Reading the interface of a minibinder for a phage head morphogenesis protein

A tryptophan juts from one of the target's helices, with arginines and a glutamate just along from it and a strand rich in greasy side chains nearby. This is our site on a phage head morphogenesis domain-containing protein from Acinetobacter, and the binder is a 64-residue miniprotein. Every structure and outcome here is a computer prediction, not a measurement.

Target sequence: MSLGITPSPEMEKEELKVIDTFIKTYVKKLQEYESFNHSKAKEVTKLLKENLEPFERKDTKKLLNYGEPLTAQQKRDLEINTRLKVNTGFLSFINTESIDKTDLFAFITEAEFYARARAWSEREINRAKKFKSTLRLTVDKESCPNSISEDGTYTTKNAPLLPLPTCGNKCMCMYFTEVSF

Starting binder: MKKYPFEFLIFLVEKGVADDVTVSDLFDPDSLPDAMKKLLGTEEAKKLEKKNTPEIMKKYYFGR

Structure prediction before any mutation:
């Protein structure tokens, strides 16, 4: 259960756009990785569209859990660390010529963080436009140490989407739309 | 004039700190000031504000 309240029609429209932005951004970001099987972009899009729930954290667990777990023997035959949980469907999204035993999941995680930051920041900027208000950027010092100087208050005219160019590969910076009375 | 994250107000409605405030009230500019007064005037809202709302939302969205 994502919320213990009844969402407004406006909140529902926002959420559908958040999901759409997340999926489009995620798949576009995946295309930047040689390790991604680019012919599978549409299948990833469909899987996420069918499985992401409104008002839930946007994650890509359904990609990781797609298909059946490989057996230990199957992993040995493919020279995959047998300690890794790898499913057949997930492996189909990997370019087998580019498999790095130590980085099998890294690009999936990086794209997930990128897409969350994009979708969240877009929603907050749009809210701030509607309320004619400002945005408070909270920079995450651990994930984005090179963005610390950007922490502060922004207008809708000068607030870039997140991640910033100086952010890390697992950006956890956030805008918050400010209101007062 | 003190500023509040709009997301904090949604969180307060979710927690039920004021029974007669809905999310629709927050998204209506004409209702928003009165909704804020009702939510932020409660003792529970004051306690929740001290819990550092941005950090709570960071955990929800990023799992940290």
């Amino acid at each position: 259960m994502s919320l213990g309240i009844t969402p407004s029609p406006e909140m529902e429209k926002e959420e559908l756009k958040v999901i759409d932005t997340f999926i489009k951004t995620y798949v576009k970001k995946l295309q930047e990785y040689e390790s991604f099987n680019h012919s599978k972009a549409k299948e990833v899009t469909k899987l996420l569209k069918e499985n992401l729930e409104p008002f839930e954290r946007k994650d890509t667990k359904k990609l990781l859990n797609y298909g059946e777990p490989l057996t230990a023997q199957q992993k040995r035959d493919l020279e995959i660390n047998t300690r890794l949980k790898v499913n057949t469907g997930f492996l189909s999204f990997i370019n087998t010529e580019s498999i790095d035993k130590t980085d099998l999941f890294a690009f999936i995680t990086e794209a997930e963080f990128y897409a969350r930051a994009r979708a969240w920041s877009e929603r907050e900027i749009n809210r701030a436009k509607k309320f004619k208000s400002t945005l408070r950027l909270t920079v995450d010092k651990e994930s984005c140490p090179n963005s610390i100087s950007e922490d502060g208050t922004y207008t809708t005219k000068n607030a870039p989407l997140l991640p910033l160019p100086t952010c890390g590969n697992k950006c956890m910076c956030m805008y918050f739309t400010e209101v007062s009375f | 004039m003190k500023k509040y994250p709009f997301e904090f107000l949604i969180f307060l409605v979710e927690k039920g700190v004021a029974d007669d405030v809905t999310v629709s009230d927050l998204f209506d500019p004409d209702s928003l000031p009165d909704a804020m007064k009702k939510l932020l005037g409660t003792e529970e809202a004051k306690k929740l504000e001290k819990k550092n709302t941005p950090e709570i939302m960071k955990k929800y969205y990023f799992g940290r």

At the start, binder Y4 and F6 form backbone hydrogen bonds with V179 and T177 of the target strand, while binder F27 lies against a target helix. Each mutant is compared with the current lead, initially this starting design. Changes are always in the binder.

How does a mutant with S24->D and R64->H compare with the current lead? S24, in helix 2, grazes target S8 and P9, and the terminal R64 rests on target M172.

Result: It probably matches the lead, which stays. D24 settles against target S8, and H64 keeps M172 while adding F113, with no evident benefit.

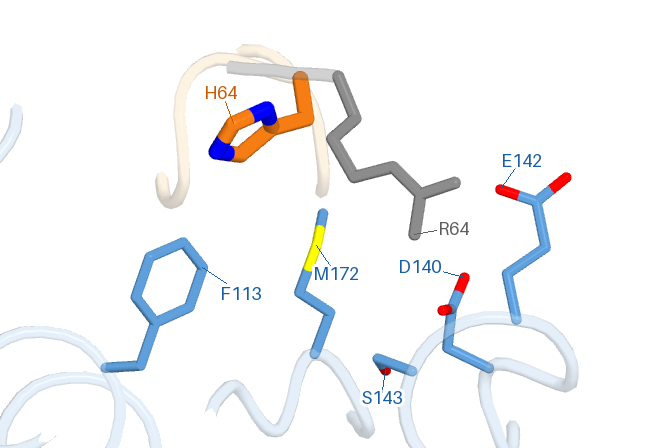
R64->H near target F113 and M172, with the old side chain gray, the new one orange and target residues blue. In every panel, a dashed line is a polar contact in that particular model; the description keeps to bonds found in a majority of the models.

What do K59->I and R64->Y do to affinity? K59, in helix 5, only brushes target R57, and R64 touches target M172.

Result: They leave predicted affinity about the same, and neither is kept. I59 remains peripheral, while Y64 reaches target F113 and M172. The binder's tail seems to accept a ring without profiting from it.

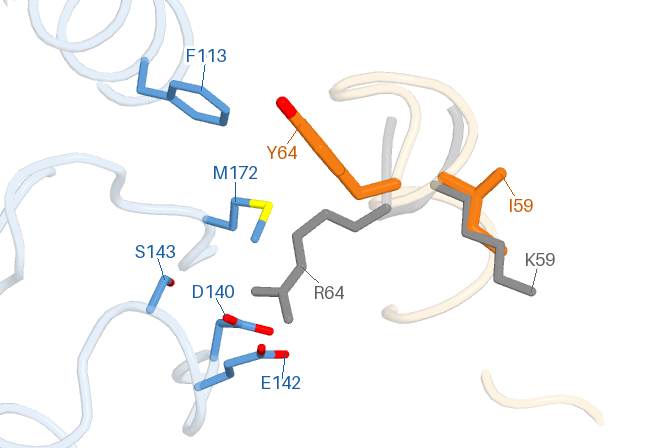
R64->Y and K59->I, with target F113 and M172.

What follows from M1->L, F27->Y and M36->E? M1 touches target S180, F27 lies across target E10, M11 and E14, and M36 in helix 3 covers target V179, S180 and F181.

Result: Probably much weaker engagement, with no reliable placement of the binder. A charge facing greasy V179 and F181 could be costly, as could a hydroxyl beside M11, but the changes cannot be separated.

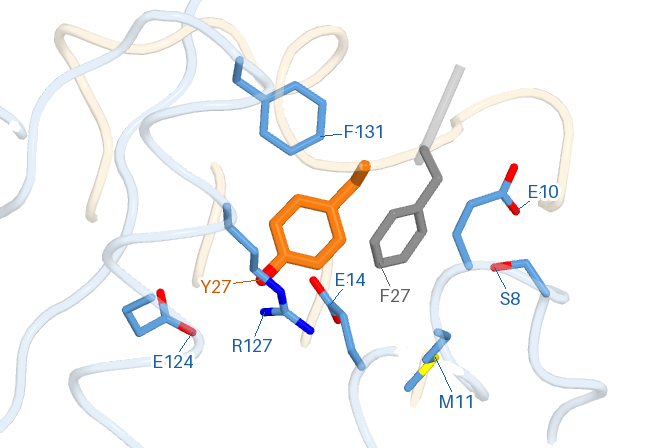
F27->Y overlaid on the lead's pose, near target E10, M11 and E14.

Are E7->M, M36->R and Y60->A together positive, negative or null for affinity? E7, in helix 1, touches target W120 and forms salt bridges with R123 and R127, though it sits near the like-charged E124. M36 covers the target strand's end, and Y60 hydrogen-bonds to the backbone of target F55.

Result: Negative, most likely. M7 touches target F176 instead, A60 makes no lasting contact, and R36 keeps V179 and bonds to the S180 backbone but leaves F181. Losing polar partners and greasy cover may both contribute.

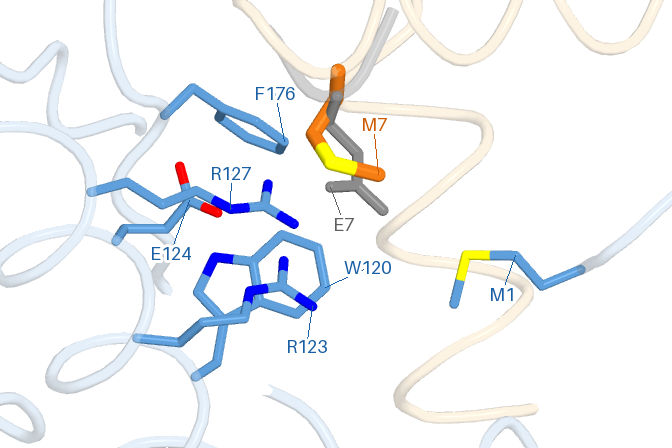
E7->M among target W120, R123, R127 and F176.

True or false: do E7->R, L32->F and Y61->K strengthen binding? E7 pairs with the target arginines, L32 touches target F131 and V179, and Y61 lies on target W120 and M174 while hydrogen-bonding to R123.

Result: False; predicted binding gets weaker, and the pose shifts. F32 keeps the same partners, but R7 sits close to target R123, and K61 leaves W120 and R123 to lie on M172 and M174. Added positive charge plausibly suits this arginine-bearing helix poorly.

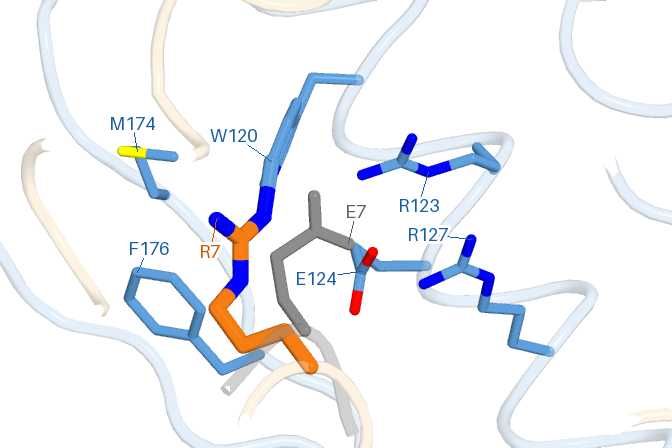
E7->R beside target W120, R123 and F176.

Were the binder to carry F27->L, P33->I and Y61->K, how would it fare? F27 spans target E10, M11 and E14, P33 skims target F181, and Y61 lies on target W120 and M174.

Result: Likely far worse than the lead. I33 meets target F181, and K61 trades its contacts for a salt bridge with D140. L27 keeps M11 and gains a backbone bond to K130 but loses E10 and E14, perhaps because leucine covers less surface than a ring.

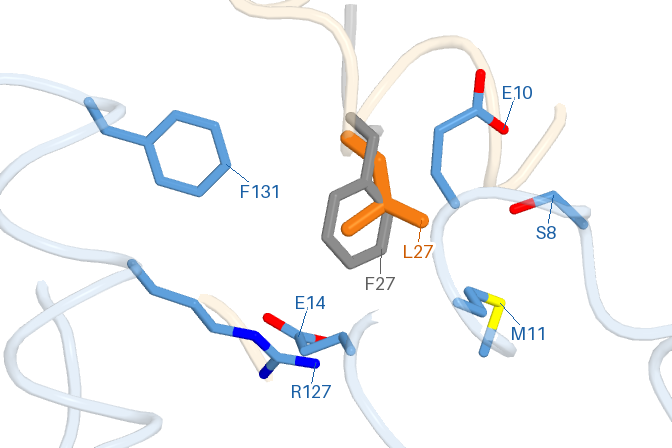
F27->L near target E10, M11 and E14.

How does a mutant with E7->K and K37->Y measure up? E7 bridges to target R123 and R127, while K37 in helix 3 hardly reaches target F181.

Result: It probably underperforms the lead by a wide margin, and no dependable pose emerges. Repulsion between K7 and the target arginines would fit the earlier R7 mutant, though Y37 may share the blame.

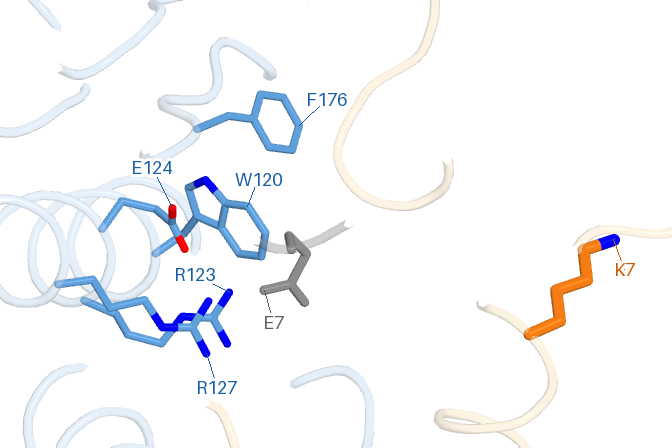
E7->K overlaid on the lead's pose, near target R123 and R127.

What do Y4->N, Y60->L and R64->Q do to affinity? Y4, in the binder's strand, pairs with the backbone of target V179, Y60 bonds to the backbone of target F55, and R64 touches target M172.

Result: They sharply reduce predicted affinity, leaving the binder's position uncertain. Asparagine favors strands less than tyrosine does and might loosen the pairing, while leucine lacks a hydroxyl for bonding. Both explanations are guesses.

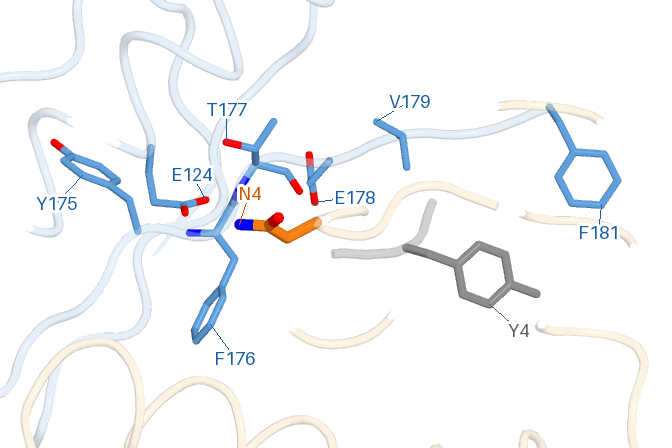
Y4->N overlaid on the lead's pose, beside target T177, E178 and V179.

What is the consequence of E7->N, S24->D and Y61->E? E7 sits between target R123, R127 and E124, S24 grazes target S8 and P9, and Y61 contacts target W120, M174 and R123.

Result: Probably stronger engagement, and this mutant becomes the current lead. N7 hydrogen-bonds to target R127, D24 rests on S8, and E61 keeps W120 and M174. Binder F27 also gains a backbone bond to target K130. So the E7 salt bridges are dispensable in this combination. Neutral asparagine may avoid repelling target E124, while E61 supplies negative charge near the arginines, but no change is tested alone.

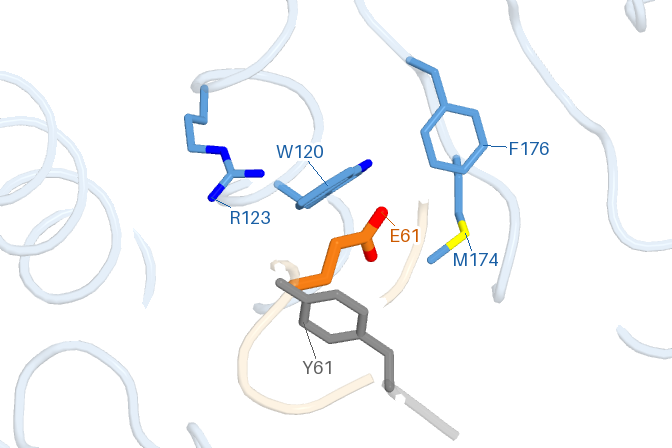
Y61->E near target W120, R123 and M174, with the old binder overlaid on the new pose.

Would you rate P29->T and M57->S positive, negative or null? P29, in a loop, now touches target K130 and F131, and M57 in helix 5 leans on target F176.

Result: Positive, most likely, and both changes join the current lead. T29 keeps target F131 and S57 keeps F176, which binder T53 and P54 now reach as well. The smaller serine may let helix 5 approach that ring, or losing proline may relax the loop.

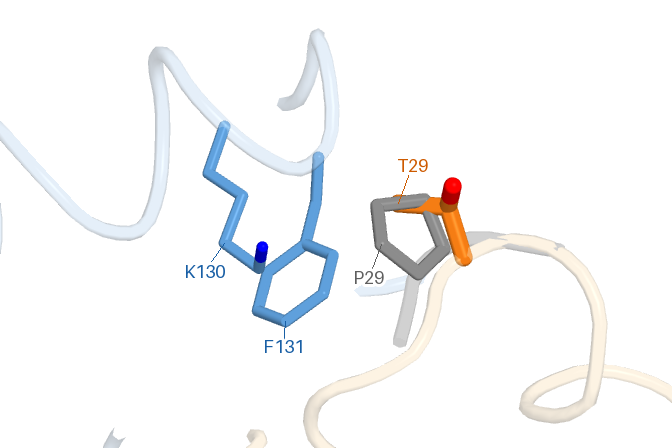
P29->T beside target K130 and F131.

True or false: do F27->L, T29->P and F62->W strengthen binding? F27 spans target E10, M11 and E14, and T29 touches target F131. F62, which began against target F113, R116, M172 and M174, now nestles among target L3, E15, F55, E56 and W120.

Result: False; predicted binding is much weaker. P29 regains target K130, but L27 loses E14, and W62 gains M11 while losing E56 and W120. Binder T53 and P54 leave target F176, suggesting that helix 5 is displaced.

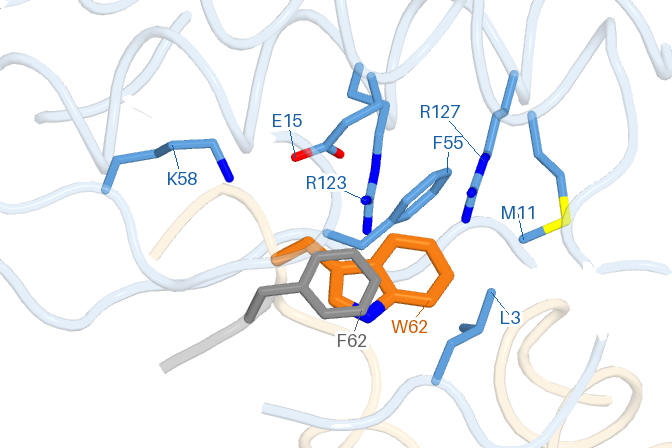
F62->W among target L3, M11, E15 and F55.

How would the binder fare with just F27->L and F62->W? F27 covers the target helix at M11, and F62 sits between target L3, F55 and W120.

Result: Likely far worse than the lead. L27 again misses target E14, and W62 touches only L3, M11 and F55. The large drop evidently does not require proline at position 29.

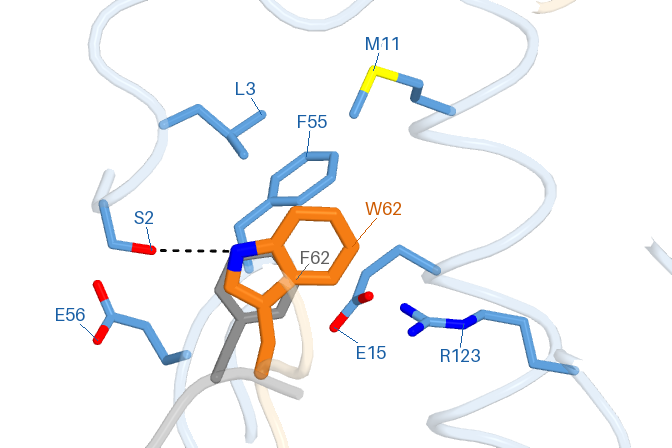
F62->W near target L3, M11 and F55.

How does a mutant with T29->P, P33->E and F62->W compare? T29 touches target F131, P33 skims target F181, and F62 occupies its pocket by target W120.

Result: It probably underperforms the lead. P29 swaps target F131 for K130, and E33 meets F181. W62 keeps all the old partners, adding M11 and a backbone bond to R57, yet binder T53 and P54 leave target F176. Local gains may be paid for elsewhere.

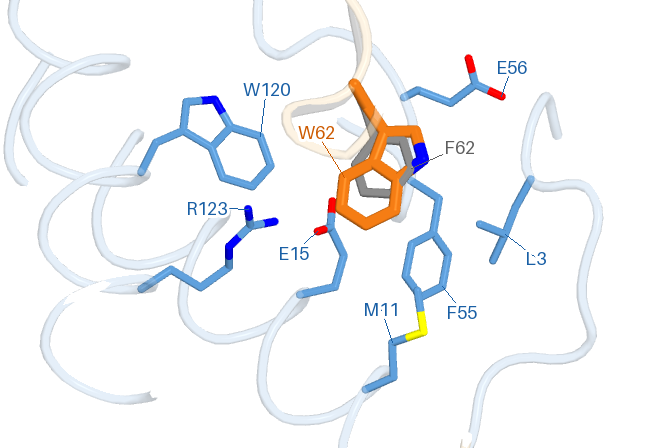
F62->W among target L3, F55, E56 and W120.

What do T29->P and F62->W alone do to affinity? T29 rests on target F131, and F62 lies among target L3, E15, F55, E56 and W120.

Result: They reduce predicted affinity. P29 touches target K130 and F131, and W62 keeps the pocket contacts, but binder T53 loses target F176. The same pair does far worse with F27->L added, which points to a real cost for losing that ring.

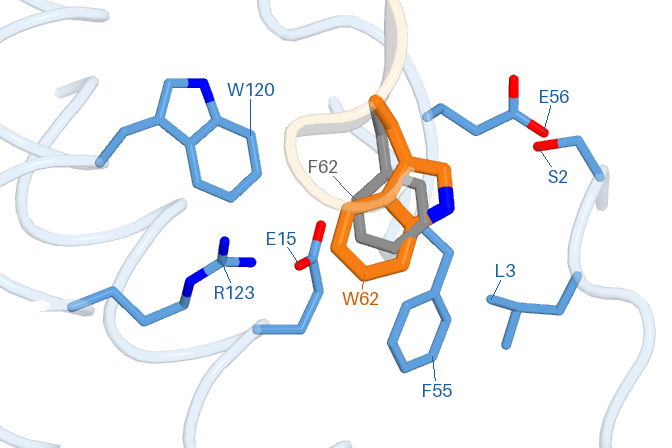
F62->W near target L3, E15, F55 and W120.

What follows from F27->S and M36->W? F27 covers target E10, M11 and E14, and M36 lies on target V179 and F181.

Result: Probably much weaker engagement. S27 hydrogen-bonds to target S8 and retains E10 and K130 but abandons M11 and E14, while W36 keeps only F181. A small polar group seems a poor substitute for the ring, and tryptophan may fit the strand less well than flexible methionine.

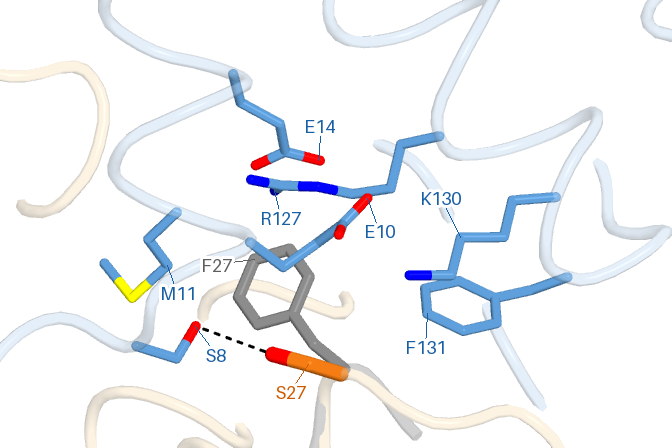
F27->S near target S8, E10, M11 and E14.

Are E14->Q, K58->Q and F62->W positive, negative or null? Binder E14 touches target G4 and I5, K58 rests on target M174, and F62 fills the pocket by target F55 and W120.

Result: Strongly negative, most likely. Q14 bonds to the backbone of target L3, and Q58 keeps M174. W62 retains L3 and F55 and bonds to the R57 backbone but loses E15, E56 and W120. Every mutant with W62 falls behind, hinting that it is too bulky, although it never appears alone.

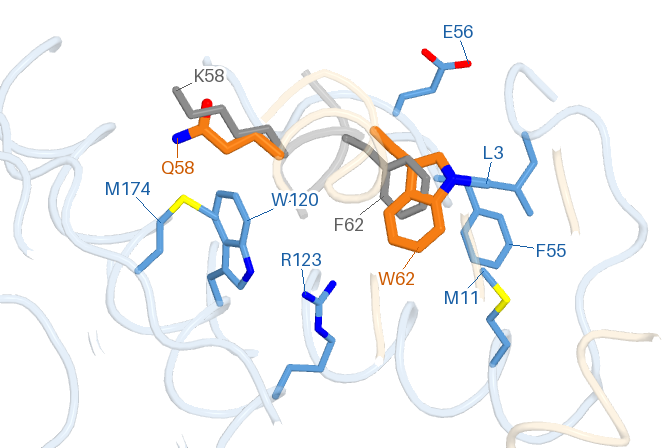
F62->W and K58->Q, with target L3, F55, W120 and M174.

The best design overall carries E7->N, S24->D, P29->T, M57->S and Y61->E. It is predicted to bind far better than the start, with a confidently modelled interface.

Final binder: MKKYPFNFLIFLVEKGVADDVTVDDLFDTDSLPDAMKKLLGTEEAKKLEKKNTPEISKKYEFGR

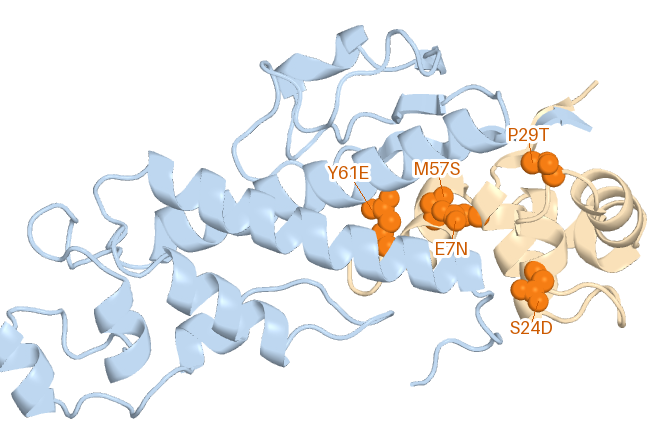
The final complex, with the target pale blue, the binder pale orange and side chains that differ from the start as orange spheres.

What, then, does this target want? The predictions favor a binder whose K2, Y4 and F6 pair by backbone with target F181, V179 and T177, with greasy M36 and L40 covering the strand's end. They favor phenylalanine at binder position 27, against target M11, and at 62, beside target F55 and W120. Near the target's arginines, neutral polar N7 with acidic E61 does best, and S57 by target F176 does well together with T29 by target F131. Binder positions 24, 59 and 64 appear more forgiving.

The predictions disfavor positive charge at binder positions 7 and 61, leucine, serine or tyrosine at 27, charge or bulk at 36, and tryptophan at 62. Since all of these come in combination, treat them as trends rather than separate verdicts.